# Tuning a nanobody against an Fe2+/Zn2+ uptake regulation protein

The target is an Fe2+/Zn2+ uptake regulation protein: MWNVDEVLEKLKAKGYKLTSQRRAIIERLCGRKDHPTAEQLYNELKKDYPTISFATIYSTVQLLAELGYLQILTIDDKKSHFDPTPDMHAHFLCQGCGKLEDIEIIPEEAEKLKSLCAHRARIIEVFIYGLCPECDKG

The starting nanobody, numbered sequentially along its chain: QVKLEESGGGLVQAGGSLRLSCAASGSTSGINIMGWFRQAPGKEREFVADILLSRDSAYYADSVKGRFTIYRDNYKNTVYLQMNSLKPEDTAVYYCNAIDEDSEEEYWGQGTQVTVSS

Modelled complex:
Amino acid sequence: MWNVDEVLEKLKAKGYKLTSQRRAIIERLCGRKDHPTAEQLYNELKKDYPTISFATIYSTVQLLAELGYLQILTIDDKKSHFDPTPDMHAHFLCQGCGKLEDIEIIPEEAEKLKSLCAHRARIIEVFIYGLCPECDKG
Amino acid sequence: QVKLEESGGGLVQAGGSLRLSCAASGSTSGINIMGWFRQAPGKEREFVADILLSRDSAYYADSVKGRFTIYRDNYKNTVYLQMNSLKPEDTAVYYCNAIDEDSEEEYWGQGTQVTVSS
Repeated sequence: MWNVDEVLEKLKAKGYKLTSQRRAIIERLCGRKDHPTAEQLYNELKKDYPTISFATIYSTVQLLAELGYLQILTIDDKKSHFDPTPDMHAHFLCQGCGKLEDIEIIPEEAEKLKSLCAHRARIIEVFIYGLCPECDKG
Repeated sequence: QVKLEESGGGLVQAGGSLRLSCAASGSTSGINIMGWFRQAPGKEREFVADILLSRDSAYYADSVKGRFTIYRDNYKNTVYLQMNSLKPEDTAVYYCNAIDEDSEEEYWGQGTQVTVSS
């Protein structure tokens, strides 16, 4: 789990302005396991930050992704989801109900995935599509 | 100190297009975000699109992605919303919004009516 103050210092060192809105976005994302969307973050933050904007949310998320603190998940073709978890893991999407779950990748499996590519992989994303037990006919 | 003036609303048939304009005047040098919200009768005001002026980075509500485009004039304090493939559910008063994040000031226009007939 990343340290919010360390992230803020790294952004400042890269010349980005640290507004109260950007700090709030970063703090709200830290440790999240529920894969929030921009709309969810906006609705959560608007109460305490009336001038929060979608542009500021997305620009902040993109900066975190560029620095490796967050993945922007495209597994759901209707909306982007944000995953601030730094460890490699897989994601499952139920095509019946839309359930989105994390699936652990242990270090041995992660090394096997990296070894499939003859080139130095910068990013590996594992997306699994199917039906959860409740949506599966059997 | 900042005044927002919307224009370009009107009546259009489903499938048609409109372009909204929002011109900002006054003490605009600190404005770094401009965008659009809309409010249909009996509903809450909802986000449509906005743009971070320093980077020309645009973002859209899911309901309008692929149909609407926000962009700015390079020489003016004006943003535009090109609305294509309009649907009756796009009928609303559209409000221009501008934000100075440094001073935490937010400005709203008076609104322009968009009506999409079936």

All structures and binding outcomes here are computed predictions, not measurements.

## CDR2 and the helix around target Phe54

The starting design is our first reference. The first mutant puts threonine in place of Leu52, which only grazes target Ala55 and Ser59, and aspartate in place of Tyr59, which rests against target Phe54 and Tyr58. The modelled interaction gets weaker. No reliable pose emerges, but a small carboxylate is plausibly a poor substitute for a ring beside two aromatics.

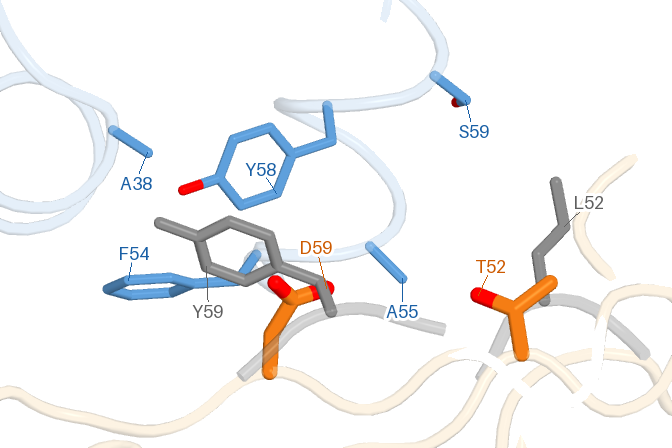
Threonine at binder position 52 and aspartate at 59, with old side chains gray, new ones orange, and target residues, including Phe54 and Tyr58, blue. Each close-up shows one of several predicted models, with close polar atoms joined by dashes; the discussion ignores those that don't recur across predictions.

At the same two sites, the next mutant has tyrosine in place of Leu52 and histidine in place of Tyr59. It scores about level with the reference, which stays. Tyr52 leans on target Ser59 and His59 on target Ala55 and Tyr58, while contacts with target Thr51 and Ser53 disappear. Gains and losses may cancel.

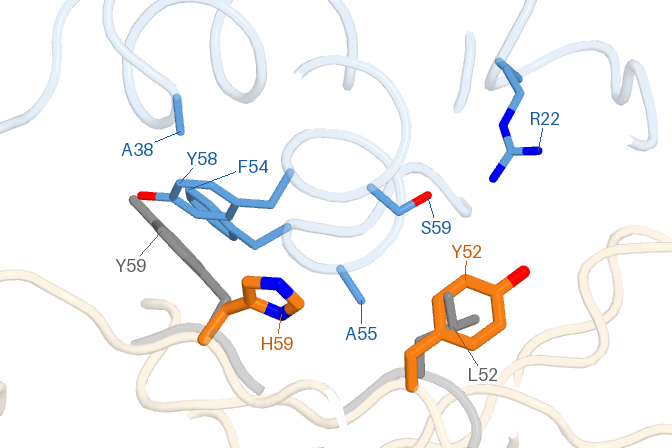
Binder Tyr52 and His59 with target Phe54, Ala55, Tyr58 and Ser59.

Another pairing there is isoleucine in place of Leu52 and lysine in place of Tyr59. The calculation disfavors it. The pose is uncertain, though losing the ring at 59 is again a reasonable suspect.

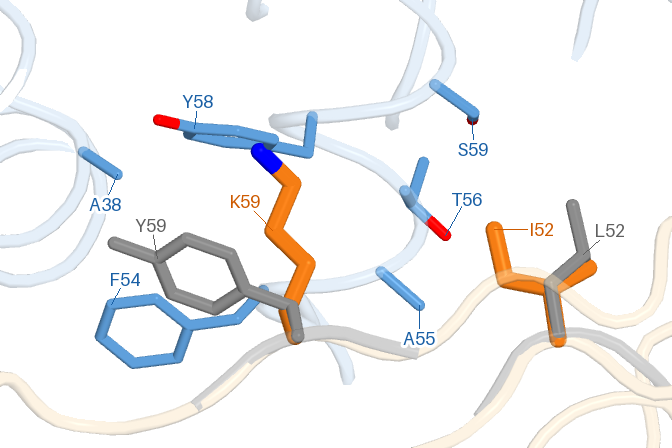
Binder Ile52 and Lys59 with target Phe54, Ala55 and Tyr58.

Arginine in place of Tyr59, the neighbor of target Phe54 and Tyr58, comes with glutamate in place of Asp102, a CDR3 residue salt-bridged to target Lys17. The predicted effect is negative. The nanobody cannot be placed with confidence, and either the missing ring or the longer acid could be responsible.

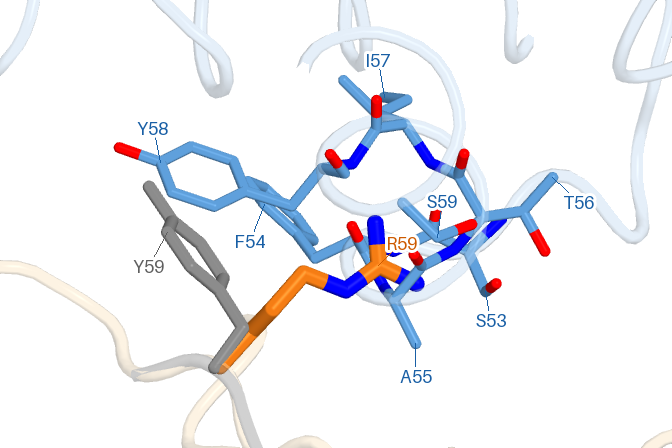
Arginine at binder position 59 with target Phe54, Ala55 and Tyr58.

## The loops around target Thr51 to Tyr58

In CDR3, Ile99 lies against target Thr51 and Glu101 hydrogen-bonds to target Thr56. A mutant with tyrosine in place of Ile99 and glutamine in place of Glu101 scores below the reference. There is no dependable pose to inspect. The ring may be too bulky, or the lost charge may matter near target Lys17 and Arg22.

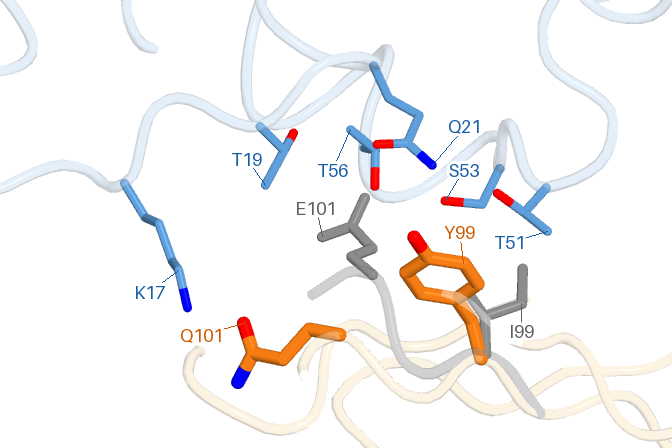
Binder Tyr99 and Gln101 with target Gln21, Thr51 and Thr56.

Binder Asp50 sits against target Phe54 and Ala55 and hydrogen-bonds to their backbone. Isoleucine in place of Asp50 is paired with glutamate in place of Asp102, the partner of target Lys17. The predicted effect is neutral, and neither change is kept. The nanobody shifts: Ile50 meets target Ala55 and Tyr58, Glu102 touches target Lys17, and Glu101 forms a salt bridge with target Arg22. These may offset the lost backbone bonds and lost contacts with target Tyr42, Thr51 and Ser53.

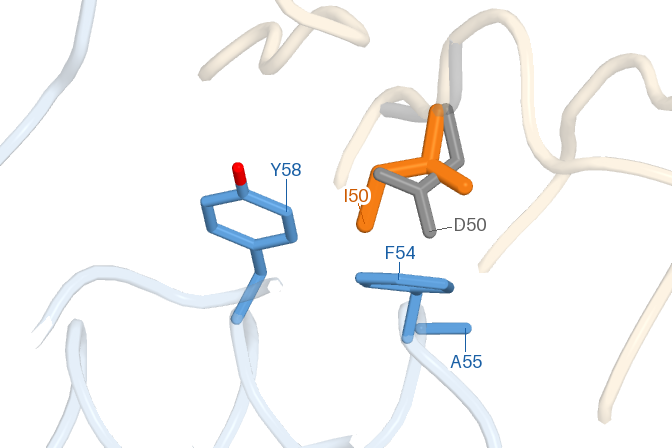
Isoleucine at binder position 50 with target Phe54, Ala55 and Tyr58.

Next come valine in place of Ile33, which touches target Ser53 and Ala55 from CDR1, and leucine in place of Glu104, which hydrogen-bonds to target Ser20 from CDR3. The modelled interaction weakens. No clear pose results, but leucine cannot make that hydrogen bond, which may be the cost.

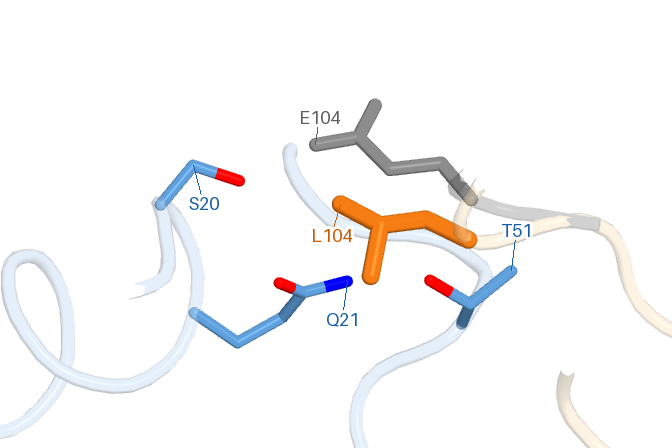
Leucine at binder position 104 with target Ser20, Gln21 and Thr51.

Tryptophan in place of Tyr59 is a single change against target Phe54 and Tyr58. The calculation has no real preference, so tyrosine stays. The indole keeps both contacts and also touches target Ala55, suggesting that this site accepts more than one kind of aromatic ring.

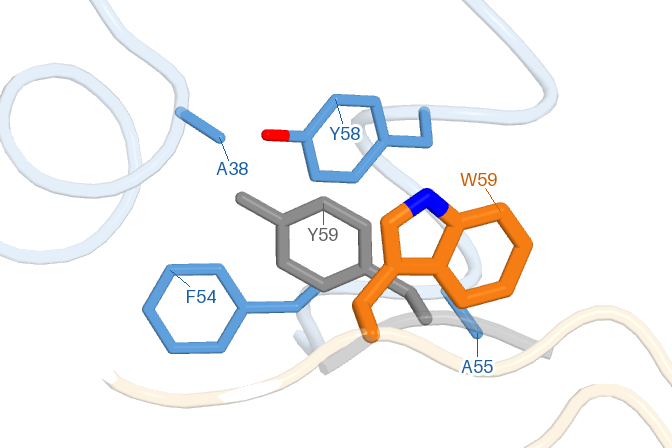
Tryptophan at binder position 59 with target Phe54, Ala55 and Tyr58.

## CDR1 and its neighboring loops

Binder Asn32 has no consistent contact with the target. With aspartate in place of Asn32, the modelled interaction gets stronger, and this mutant becomes the reference. Asp32 forms a salt bridge with target Lys17, and binder Glu101 now touches target Gln21 and makes a backbone hydrogen bond with it. The side chain hardly changes in size, so charge pairing is the likely reason.

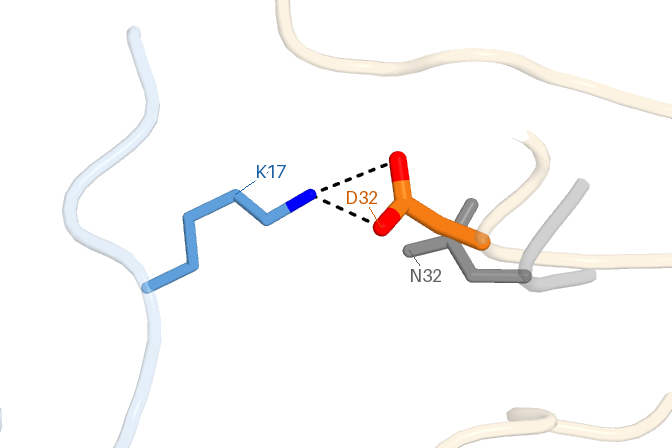
Aspartate at binder position 32 with target Lys17.

On that background, valine in place of Ile33, beside target Ser53 and Ala55, joins asparagine in place of Leu52, which skims target Arg22, Ala55 and Ser59. The predicted effect is positive, and both changes carry forward. Val33 keeps only target Ser53, while Asn52 settles against target Ala55, Thr56 and Ser59 and hydrogen-bonds to the threonine. Binder Arg55 gains target Leu63 and a salt bridge to target Glu66, although other contacts go, including the bridge from binder Glu106 to target Lys46. Closer seating of CDR2 may explain the gain, but the two changes are not separated.

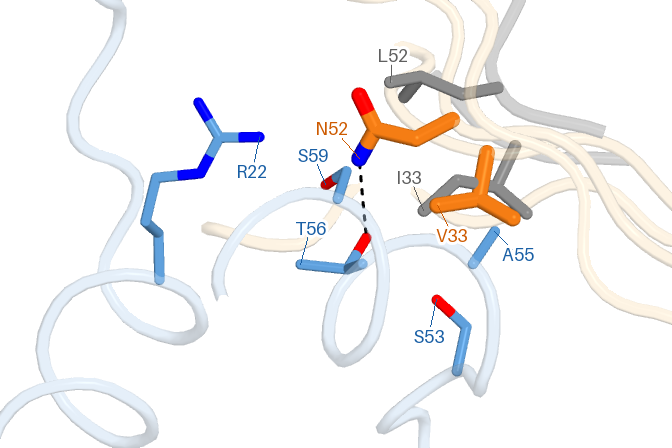
Binder Val33 and Asn52 with target Ser53, Ala55, Thr56 and Ser59.

Phenylalanine in place of Ile99 alters the CDR3 contact with target Thr51. This mutant scores far below the reference and has no trustworthy pose. Both rings tried here accompany a loss, so the space probably suits a smaller aliphatic side chain.

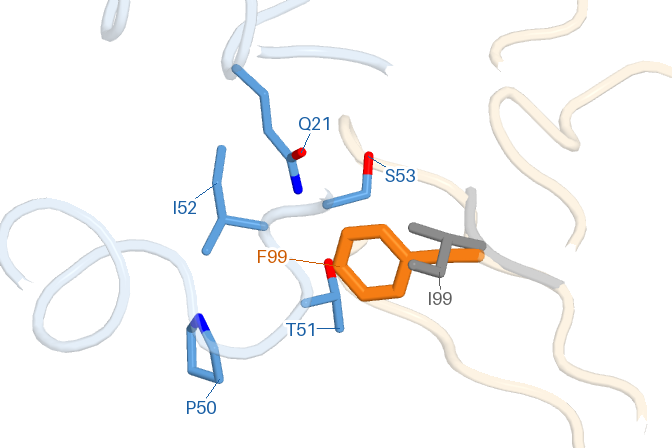
Phenylalanine at binder position 99 with target Pro50, Thr51 and Ser53.

## Along CDR2, from position 50 to 59

The next mutant combines tyrosine in place of Asn52, leucine in place of Arg55 and glutamate in place of Asp102. In the reference, Asn52 hydrogen-bonds to target Thr56, and Arg55 reaches target Ser59, Leu63 and Glu66. Asp102 now touches target Thr19 and bonds to the backbone of target Ser20. The calculation favors the mutant, making it the new reference.

Tyr52 covers target Ala55, Thr56 and Ser59 without the hydrogen bond, Leu55 lies against target Tyr16, and Val33 regains target Ala55. Glu102 merely brushes target Lys17 and Thr19, and CDR3 gives up hydrogen bonds to target Thr19 and Thr51, among others. Better nonpolar packing may outweigh the polar losses, though no one change can take the credit.

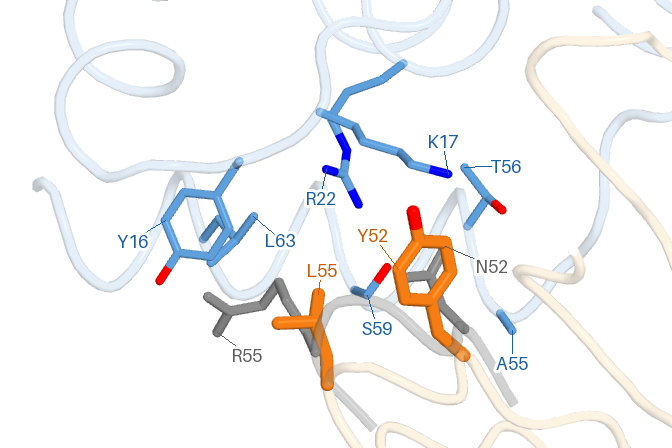
Binder Tyr52 and Leu55 with target Tyr16, Ala55, Thr56 and Ser59.

Isoleucine in place of Asp50 now comes alone, removing the carboxylate that bonds to the backbone of target Phe54 and Ala55. The modelled interaction gets much weaker. The pose shifts, Ile50 ends up on target Ser59, binder Val33 loses target Ser53 and Ala55, and framework Phe47 slides from target Phe54 to Tyr58. The aspartate probably anchors this pose. Its earlier, neutral replacement came with a new salt bridge to target Arg22, a possible compensation not gained here.

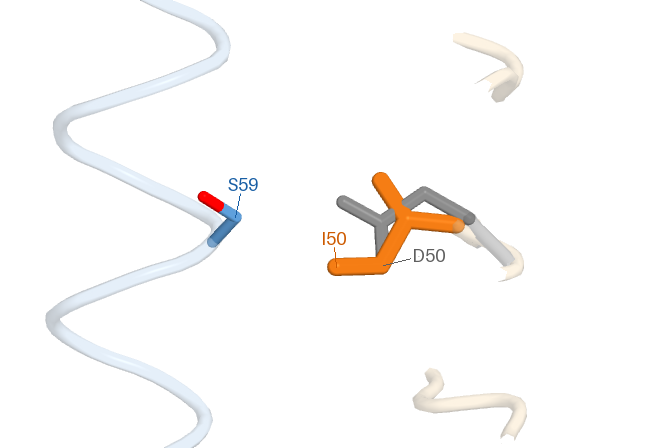
Isoleucine at binder position 50 with target Ser59.

Arginine in place of Tyr52 exchanges the ring lying over target Ala55, Thr56 and Ser59 for a long cation. The predicted effect is negative. Arg52 hydrogen-bonds to target Thr56, but loses target Ser59 and comes close to target Arg22, so repulsion likely outweighs the new bond.

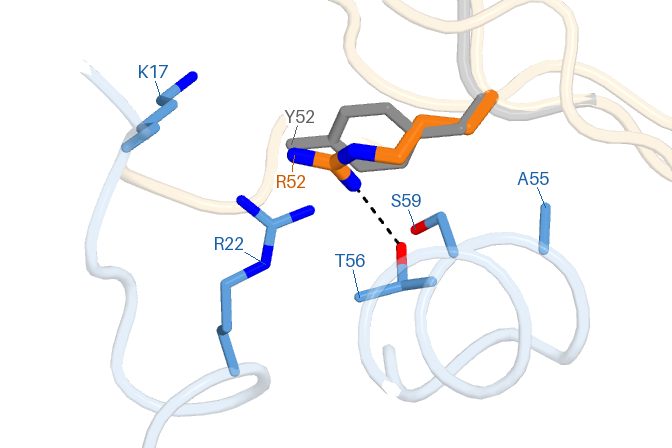
Arginine at binder position 52 with target Arg22, Ala55 and Thr56.

Binder Tyr59 by now touches target Ala38, Phe54 and Tyr58 and hydrogen-bonds to target Glu39, while Glu104 bonds to target Ser20. A mutant with asparagine in place of Tyr59 and glutamine in place of Glu104 is strongly disfavored by the calculation. With no reliable pose, the contacts cannot explain it, but it fits the earlier losses on removing either this ring or this acid.

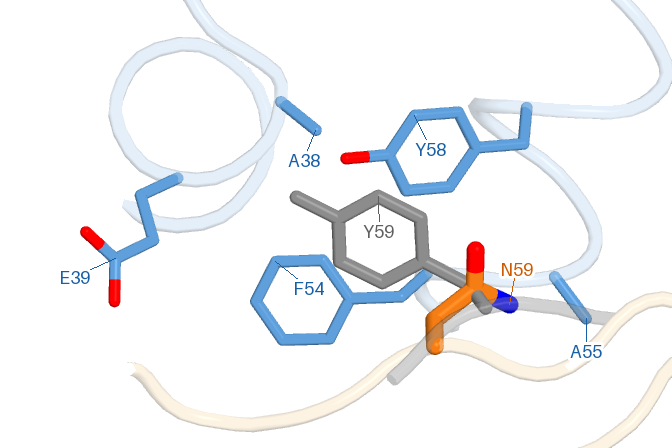
Asparagine at binder position 59 with target Ala38, Glu39, Phe54 and Tyr58.

## The whole interface

The best design carries Asp32, Val33, Tyr52, Leu55 and Glu102. It scores far above the starting nanobody, and its interface is predicted with moderate confidence.

Its sequence: QVKLEESGGGLVQAGGSLRLSCAASGSTSGIDVMGWFRQAPGKEREFVADIYLSLDSAYYADSVKGRFTIYRDNYKNTVYLQMNSLKPEDTAVYYCNAIDEESEEEYWGQGTQVTVSS

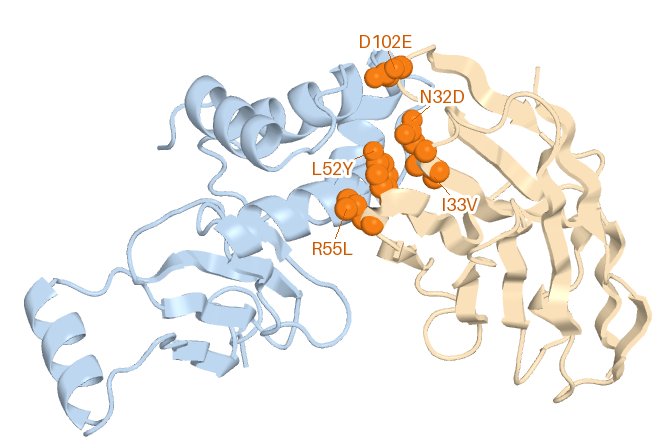
The final complex, with the target pale blue, the binder pale orange and side chains that differ from the start as orange spheres.

The predictions favor a binder that covers the target helix from Phe54 to Ser59. On the binder, that means aspartate at 50 to bond to the target backbone, an aromatic ring at 59, and framework Phe47 against target Phe54. Tyrosine at 52, valine at 33 and leucine at 55 add packing, though each was favored only alongside other changes.

Around this core, the calculation prefers acidic binder residues. The clearest case is Asp32 opposite target Lys17. The support for Glu101 at target Gln21 and Thr56, and for Glu104 at target Ser20, comes only from paired changes. Binder position 99 is best left as isoleucine against target Thr51.

The predictions argue against a ring at binder position 99, arginine at 52, a nonaromatic residue at 59 and, in the final pose, isoleucine in place of Asp50.